# Mutating a nanobody against the propanediol dehydratase reactivation factor small subunit

The target is the small subunit of propanediol dehydratase reactivation factor.

Target sequence: MSLTEMTRPAILLLADTAAKQSGWRQLLLGMEEEGIPFVINDMDQQAMPLADRAHLAASVSPLSVGIAVGTEDIAVHDPHLPAHQPLFVLTRYPSRPAEEIRRLGCNAARLVKGLPFK

Starting nanobody, numbered sequentially like the target: DVQLVESGGGLVQPGGSLRLSCAYSGSFNNNVRMDWYRQAPGKERELVAGIVRNRIFGADSTNYADSVKGRFTISRDSAKNTVYLQMNSLKPEDTAVYYCNAFVLVGGSLHQYWGQGTQVTVSS

The predicted pose of the binder on its target:
């Protein structure tokens, strides 16, 4: 598929390379359930806190929603908010029920669509 | 292809001010975020301040490390393709090499570019 420079708007997800995707896969299924496309990029987190990475992702994403996945936490952000104040944070996600992780993905997609959160 | 050139570093006494500049060979647009990082001797590189255009409101969004809030201000001049770091109330612990950094989203891939750095020394 040819990208017409920026052909497909998508939620940008910045993932820590140490975060096993099996632990946050339900996040992706939530966005897929809501029908909002996403792209995943790996990112070194040493110099940038998780909330700031999520804000970066939101600010550069064509859909104005960004996600950062760390080894323990997930942040969802909006360019309107100050960088250290993410819209959602799911702490200790590896130990949470799958449906909480999936709902976070659904809500990231609903932020794009302007729908009420689940 | 993206080039970043920092300037404005130097020696300054505690309590003093400096203004760093980062000239950017490329257009500022919605897909670019510009940051200042610093690295003190024997320490890891840390984010100091960042600026990115808020796509929804057309205004810049900024962020700062806690250690510099209220003292440092990041800004940009789109006509000159330049990002500034105004550093006030400088302390010896601000001594570091300061690096300009750009994040550019191209076709769904996030690219990162670094300048060569400029030395800031705060010493009596």
């Amino acid at each position: 598929m040819s990208l017409t420079e920026m052909t497909r708007p998508a939620i940008l997800l910045l993932a820590d390379t140490a975060a096993k995707q099996s632990g946050w896969r339900q996040l992706l299924l939530g966005m897929e359930e809501e029908g909002i496309p996403f792209v995943i990029n790996d990112m070194d987190q040493q110099a940038m806190p998780l909330a700031d990475r999520a804000h970066l992702a939101a600010s550069v994403s064509p859909l104005s929603v960004g996600i950062a996945v760390g080894t323990e936490d997930i942040a969802v952000h909006d360019p309107h908010l100050p960088a250290h104040q993410p819209l959602f944070v799911l702490t200790r996600y590896p130990s949470r029920p799958a449906e909480e992780i999936r709902r976070l993905g659904c809500n990231a997609a609903r932020l794009v669509k302007g729908l009420p959160f689940k | 292809d993206v080039q970043l050139v920092e300037s404005g570093g130097g020696l300054v006494q505690p309590g003093g001010s400096l203004r760093l500049s980062c000239a950017y060979s490329g257009s500022f647009n919605n897909n670019v975020r510009m940051d200042w990082y610093r690295q003190a001797p024997g320490k890891e590189r840390e984010l100091v301040a960042g600026i990115v255009r808020n796509r929804i409101f057309g205004a810049d969004s900024t962020n700062y490390a806690d250690s510099v809030k209220g003292r440092f201000t990041i800004s940009r001049d789109s006509a000159k393709n330049t990002v500034y770091l105004q550093m006030n109330s400088l302390k010896p612990e601000d001594t570091a090499v300061y690096y300009c950094n750009a994040f550019v989203l191209v076709g769904g891939s996030l690219h990162q570019y670094w300048g060569q750095g400029t030395q800031v020394t705060v010493s009596s």

Every structure and binding effect described here is computed, not measured.

## S109D and L110Y

Are the binder mutations S109D and L110Y expected to enhance or reduce affinity? They are expected to reduce it greatly. In CDR3, S109 only grazes target N41, while L110 packs against target L14 and hydrogen-bonds to N41 through its backbone. The variant has no reliable docked position, perhaps because tyrosine is too bulky here. The starting design remains the running best.

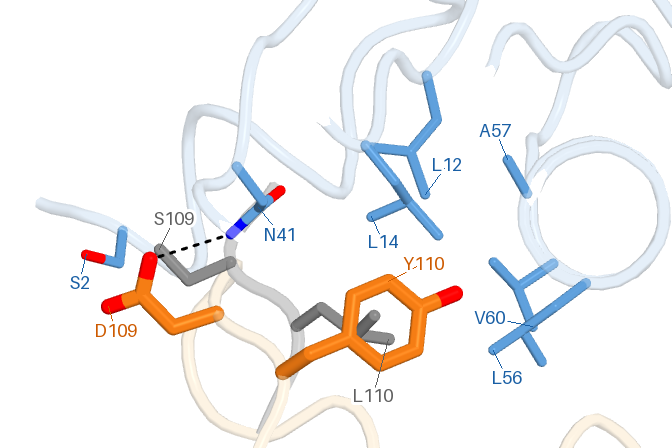
S109D and L110Y near target L14 and N41, with old side chains gray, new ones orange and target residues blue. Throughout, dashed lines are the polar contacts of just the one model drawn; the description keeps to bonds found in a majority of the models.

## N31W and R33T

What is the likely effect of N31W and R33T in CDR1? Likely a large loss in binding, so neither is kept. N31 brushes target V60, and R33 lies against target M48 and L56. No dependable complex emerges. Arginine's long hydrocarbon stem can cover greasy residues that threonine may not reach.

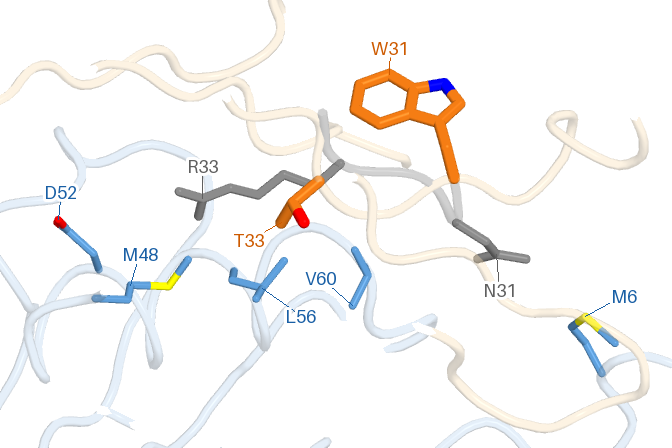
N31W and R33T, overlaid on the earlier pose, near target M48, L56 and V60.

## R33F and F103I

What would you expect R33F and F103I to do to binding strength? Probably weaken it severely, and both are dropped. R33 shares target M48 and L56 with F103 of CDR3, which also contacts target M43. Both replacements are hydrophobic, yet the variant finds no convincing placement, suggesting that greasiness alone does not satisfy this patch.

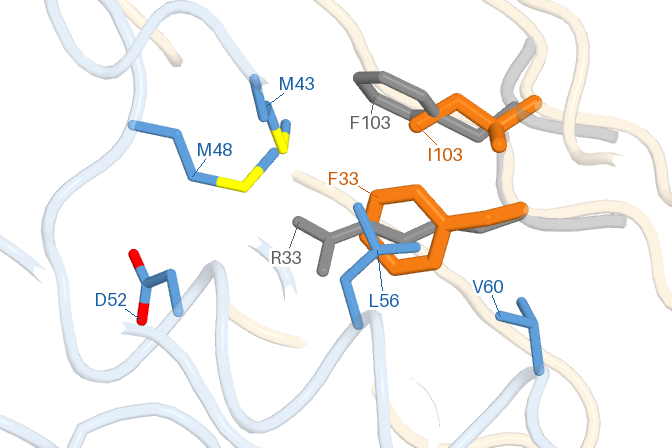
R33F and F103I, overlaid on the earlier pose, near target M43, M48 and L56.

## V52G and L110V

Would V52G and L110V be a step backward? Yes, predicted binding worsens sharply, and the running best stands. Glycine removes the CDR2 side chain resting on target S59, while valine shortens the one reaching target L14. Either loss of packing could explain why the docking becomes uncertain.

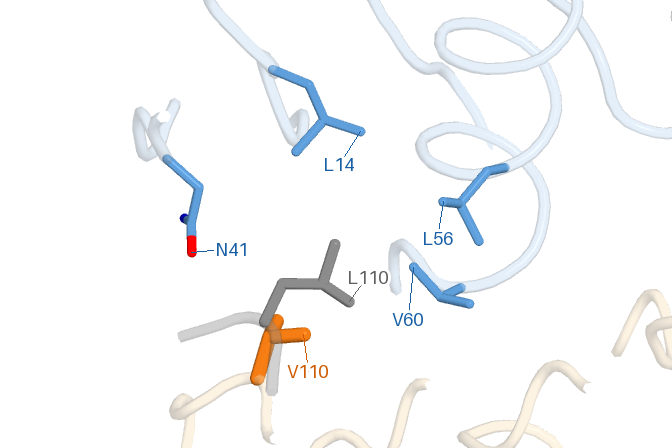
L110V, overlaid on the earlier pose, near target L14 and N41.

## N30L and R33S

Do N30L and R33S leave binding better or worse than in the running best? Far worse, by prediction, so both are discarded. N30 in CDR1 only skims target S59 and V60, and serine is probably too short to replace R33 against target M48 and L56. The variant has no trustworthy pose in which to check this.

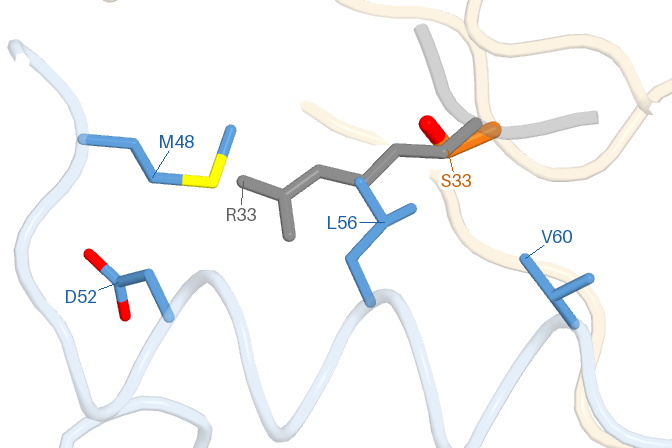
R33S near target M48, D52 and L56.

## N31R and L110R

What consequence do N31R and L110R have for binding? Modelled binding becomes much weaker, and neither is retained. Positive charges replace a marginal contact with target V60 and a hydrophobic one with target L14, and no clear docking results. Tyrosine, valine and arginine at binder position 110 have now all fared badly, which hints at a preference for leucine, although each came with another mutation.

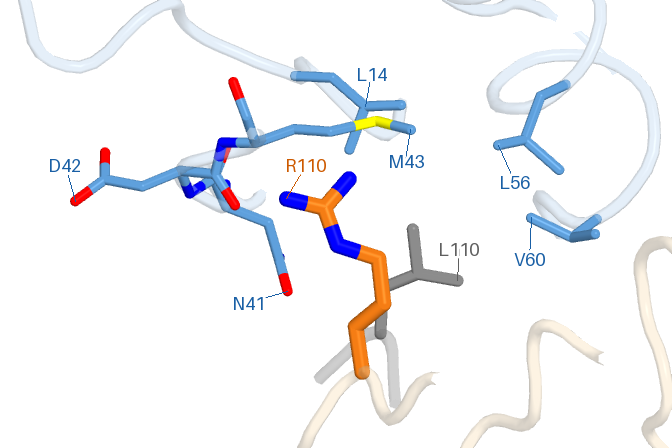
L110R, overlaid on the earlier pose, near target L14, N41 and M43.

## R33L and I56E

Should R33L and I56E raise or lower affinity? They are expected to lower it greatly and are set aside. Leucine offers target M48 and L56 a shorter, uncharged partner, while glutamate puts a charge where CDR2's I56 packs against target H80. Without a credible complex, the two effects cannot be separated.

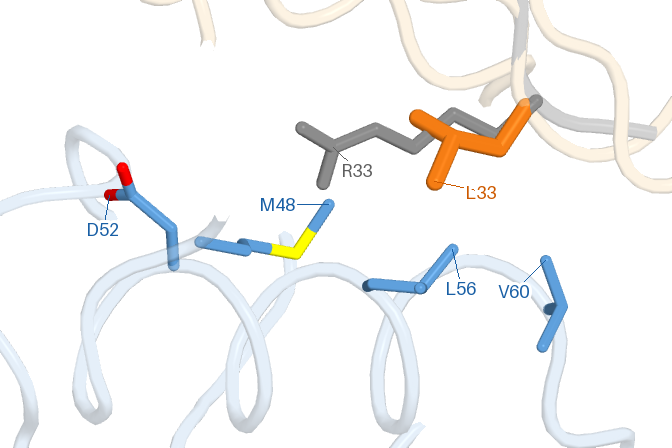
R33L, overlaid on the earlier pose, near target M48, D52 and L56.

## N54I and R55A

What is the likely effect of N54I and R55A in CDR2? Likely a large gain in binding, making this variant the running best. Before, N54 and R55 hydrogen-bond to the backbone of target P79 and S61, respectively. Now I54 packs against P79, and A55 forms a backbone-to-backbone hydrogen bond with target S59.

The binder also shifts, bringing its V32 onto target V60, its I56 onto target P62 and its L110 onto target L56. Isoleucine suits proline's nonpolar ring, and small alanine may let the loop settle closer, but the credit belongs to the pair.

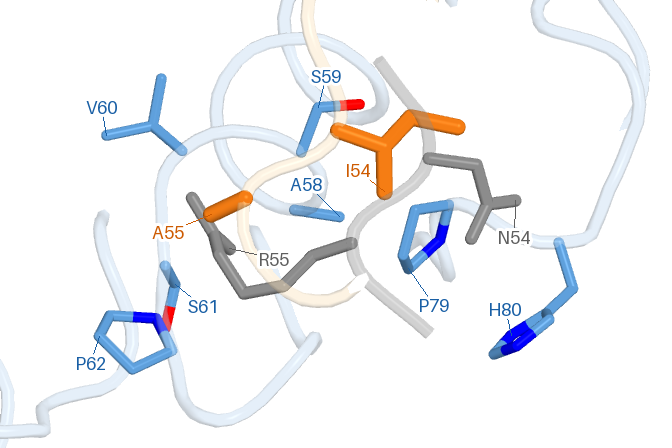
N54I and R55A near target S59, S61 and P79.

## R33T and R53L

What would you expect R33T and R53L to do to the new running best? Probably weaken its binding drastically, so neither is adopted. R53 in CDR2 hardly meets target S59, whereas R33 still covers target M48 and L56. The variant cannot be placed with confidence. R33 is the likelier culprit, since every replacement so far accompanies a large predicted loss, though none is tested alone.

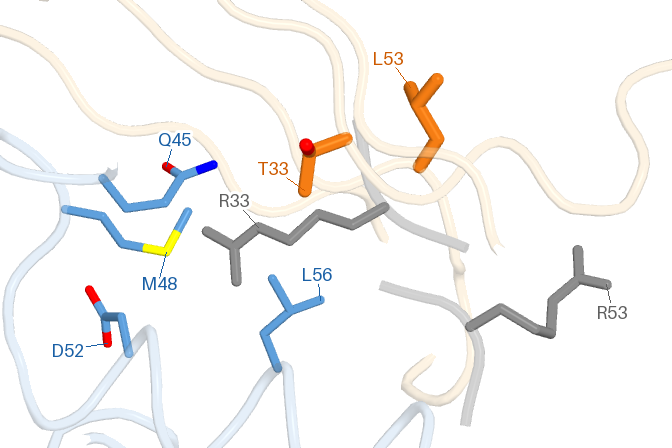
R33T and R53L, shown with target M48, D52 and L56.

## N29P and F103L

Would N29P and F103L set the binder back? Yes, predicted binding falls steeply, and both are rejected. N29 in CDR1 lightly touches target M1 and S2, while F103 spans target M43, M48 and L56. No reliable arrangement survives. Proline could distort CDR1, or leucine could lack the breadth of the aromatic ring.

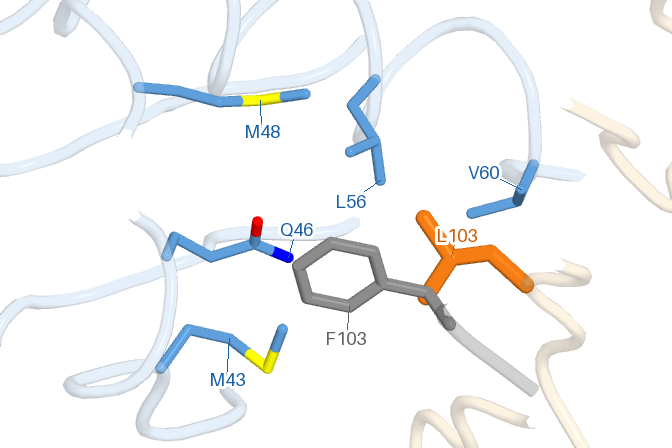
F103L near target M43, M48 and L56.

## F103Y and L105V

Do F103Y and L105V in CDR3 leave binding better or worse? Much worse in the model, so the running best is unchanged. Y103 keeps phenylalanine's contacts with target M43, M48 and L56. V105, however, gives up leucine's packing on target E5 and V60 for target L3, and binder I56 loses target P62. The shorter valine may be responsible, but a cost from tyrosine's hydroxyl cannot be excluded.

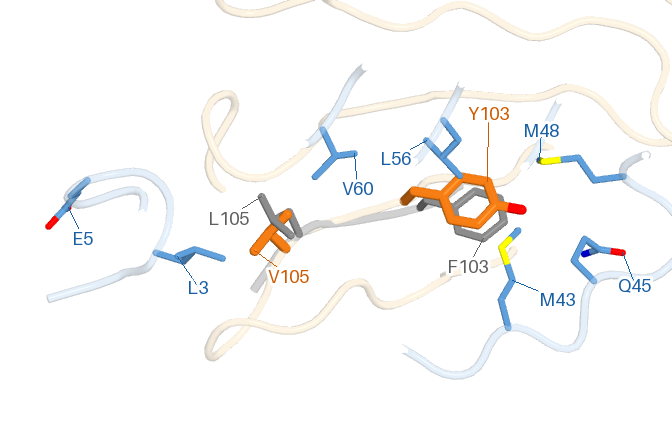
F103Y and L105V near target L3, E5, M43, M48, L56 and V60.

## S27Y and A55V

What consequence do S27Y and A55V have? Computed binding becomes far weaker, and neither goes forward. CDR1 position 27 makes no lasting target contact with either side chain. V55 loses alanine's backbone bond to target S59 and gains no steady replacement. The binder shifts, separating its V32, R33 and framework Y37 from target V60, M48 and Q45, respectively. Branched valine may crowd the loop's close approach.

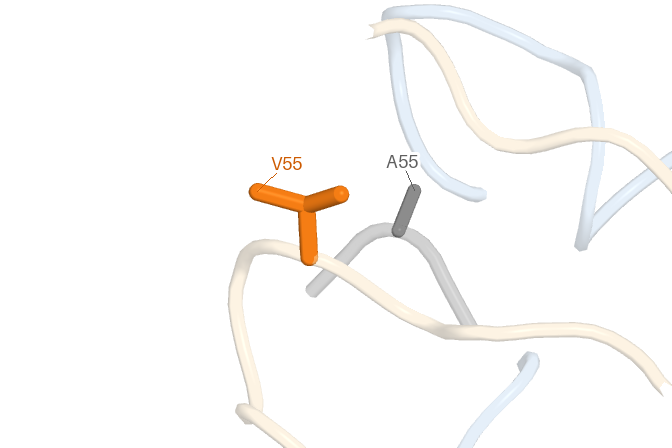
A55V, with the previous binder overlaid on the new pose and no target residue near enough to draw.

## N30K and A55W

Are N30K and A55W expected to enhance or reduce affinity? They are expected to reduce it greatly, so the running best holds. K30 loses asparagine's faint contact with target L3, T4 and E5, and W55 loses the bond to target S59. The binder shifts, and its V32, R33 and Y37 shed the same contacts as with A55V. That repetition suggests this pose needs a small residue at binder position 55.

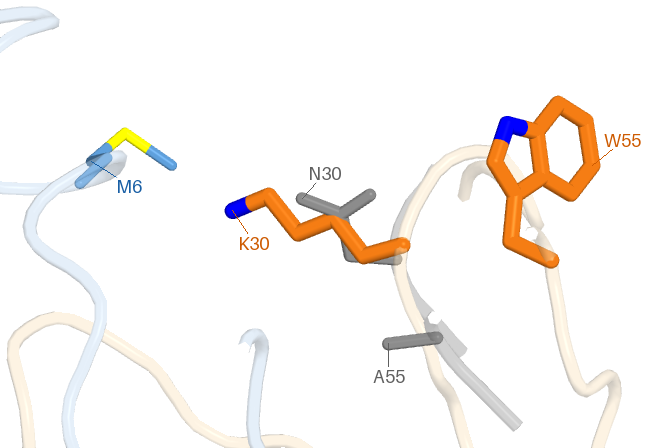
A55W and N30K, with the previous binder overlaid on the new pose and target M6 drawn.

## D35W and I54Q

What is the likely effect of D35W and I54Q? Likely a heavy loss in binding, and both are left behind. D35 in CDR1 just reaches target M48, while I54 packs against target P79. The docking becomes unresolved. Tryptophan may not fit, and polar glutamine, like the original asparagine, may suit proline's ring less well than isoleucine does.

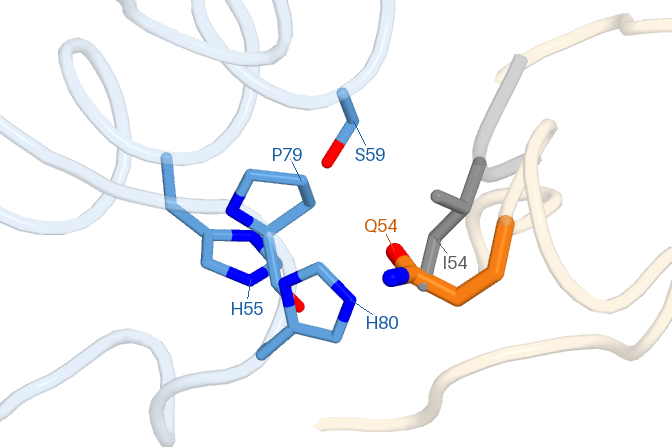
I54Q, overlaid on the earlier pose, near target S59, P79 and H80.

## N29S and G108D

What would you expect N29S and G108D to do to binding strength? Probably strengthen it, and both join the running best. Where N29 grazes target M1 and S2, S29 makes a backbone hydrogen bond to target T4. In CDR3, D108 keeps glycine's backbone bond to target N41, packs against target M6 and V39, and hydrogen-bonds to target T7, including its backbone. Binder R33 also gains a salt bridge with target D52.

Aspartate is a good hydrogen-bond acceptor, which plausibly suits this loop near the target's N-terminus, though neither mutation is isolated.

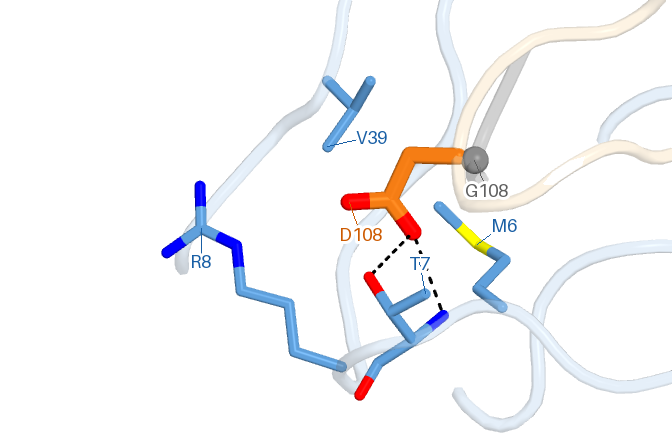
G108D near target M6, T7 and V39.

## What this target wants from a binder

The best design overall carries N29S, N54I, R55A and G108D. It has a confidently modelled interface and is predicted to bind far better than the start.

Final sequence: DVQLVESGGGLVQPGGSLRLSCAYSGSFSNNVRMDWYRQAPGKERELVAGIVRIAIFGADSTNYADSVKGRFTISRDSAKNTVYLQMNSLKPEDTAVYYCNAFVLVGDSLHQYWGQGTQVTVSS

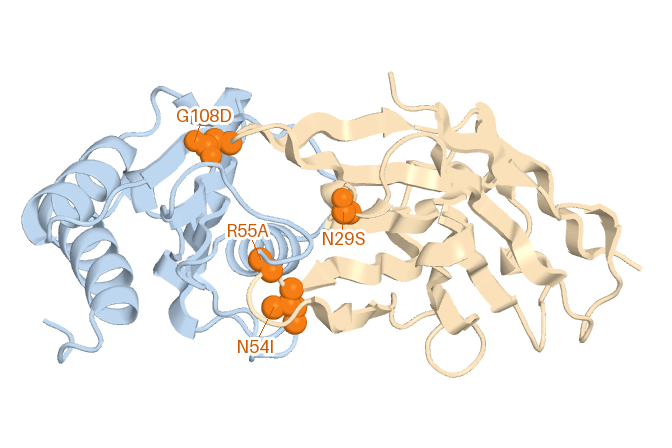
The final complex, with the target pale blue, the binder pale orange and the mutated side chains as orange spheres.

Because the mutations come in pairs, preferences at single positions are inferences. The predictions favor aromatic F103 over target M43, M48 and L56, alongside long, positive R33, which both packs and pairs with target D52. They favor leucines at binder positions 105 and 110, reaching target V60 and L14, respectively.

In CDR2, they favor hydrophobic V52, I54, I56 and F57 against target S59, P79, P62 and H80, respectively, with small A55 bonding to the backbone of S59. Toward the target's N-terminus, they favor the small polar pair S29 and D108, which hydrogen-bond to target T4 and T7.

They argue against replacing binder R33, F103 or L110, shortening V52 or L105, making I54 or I56 polar, or enlarging A55.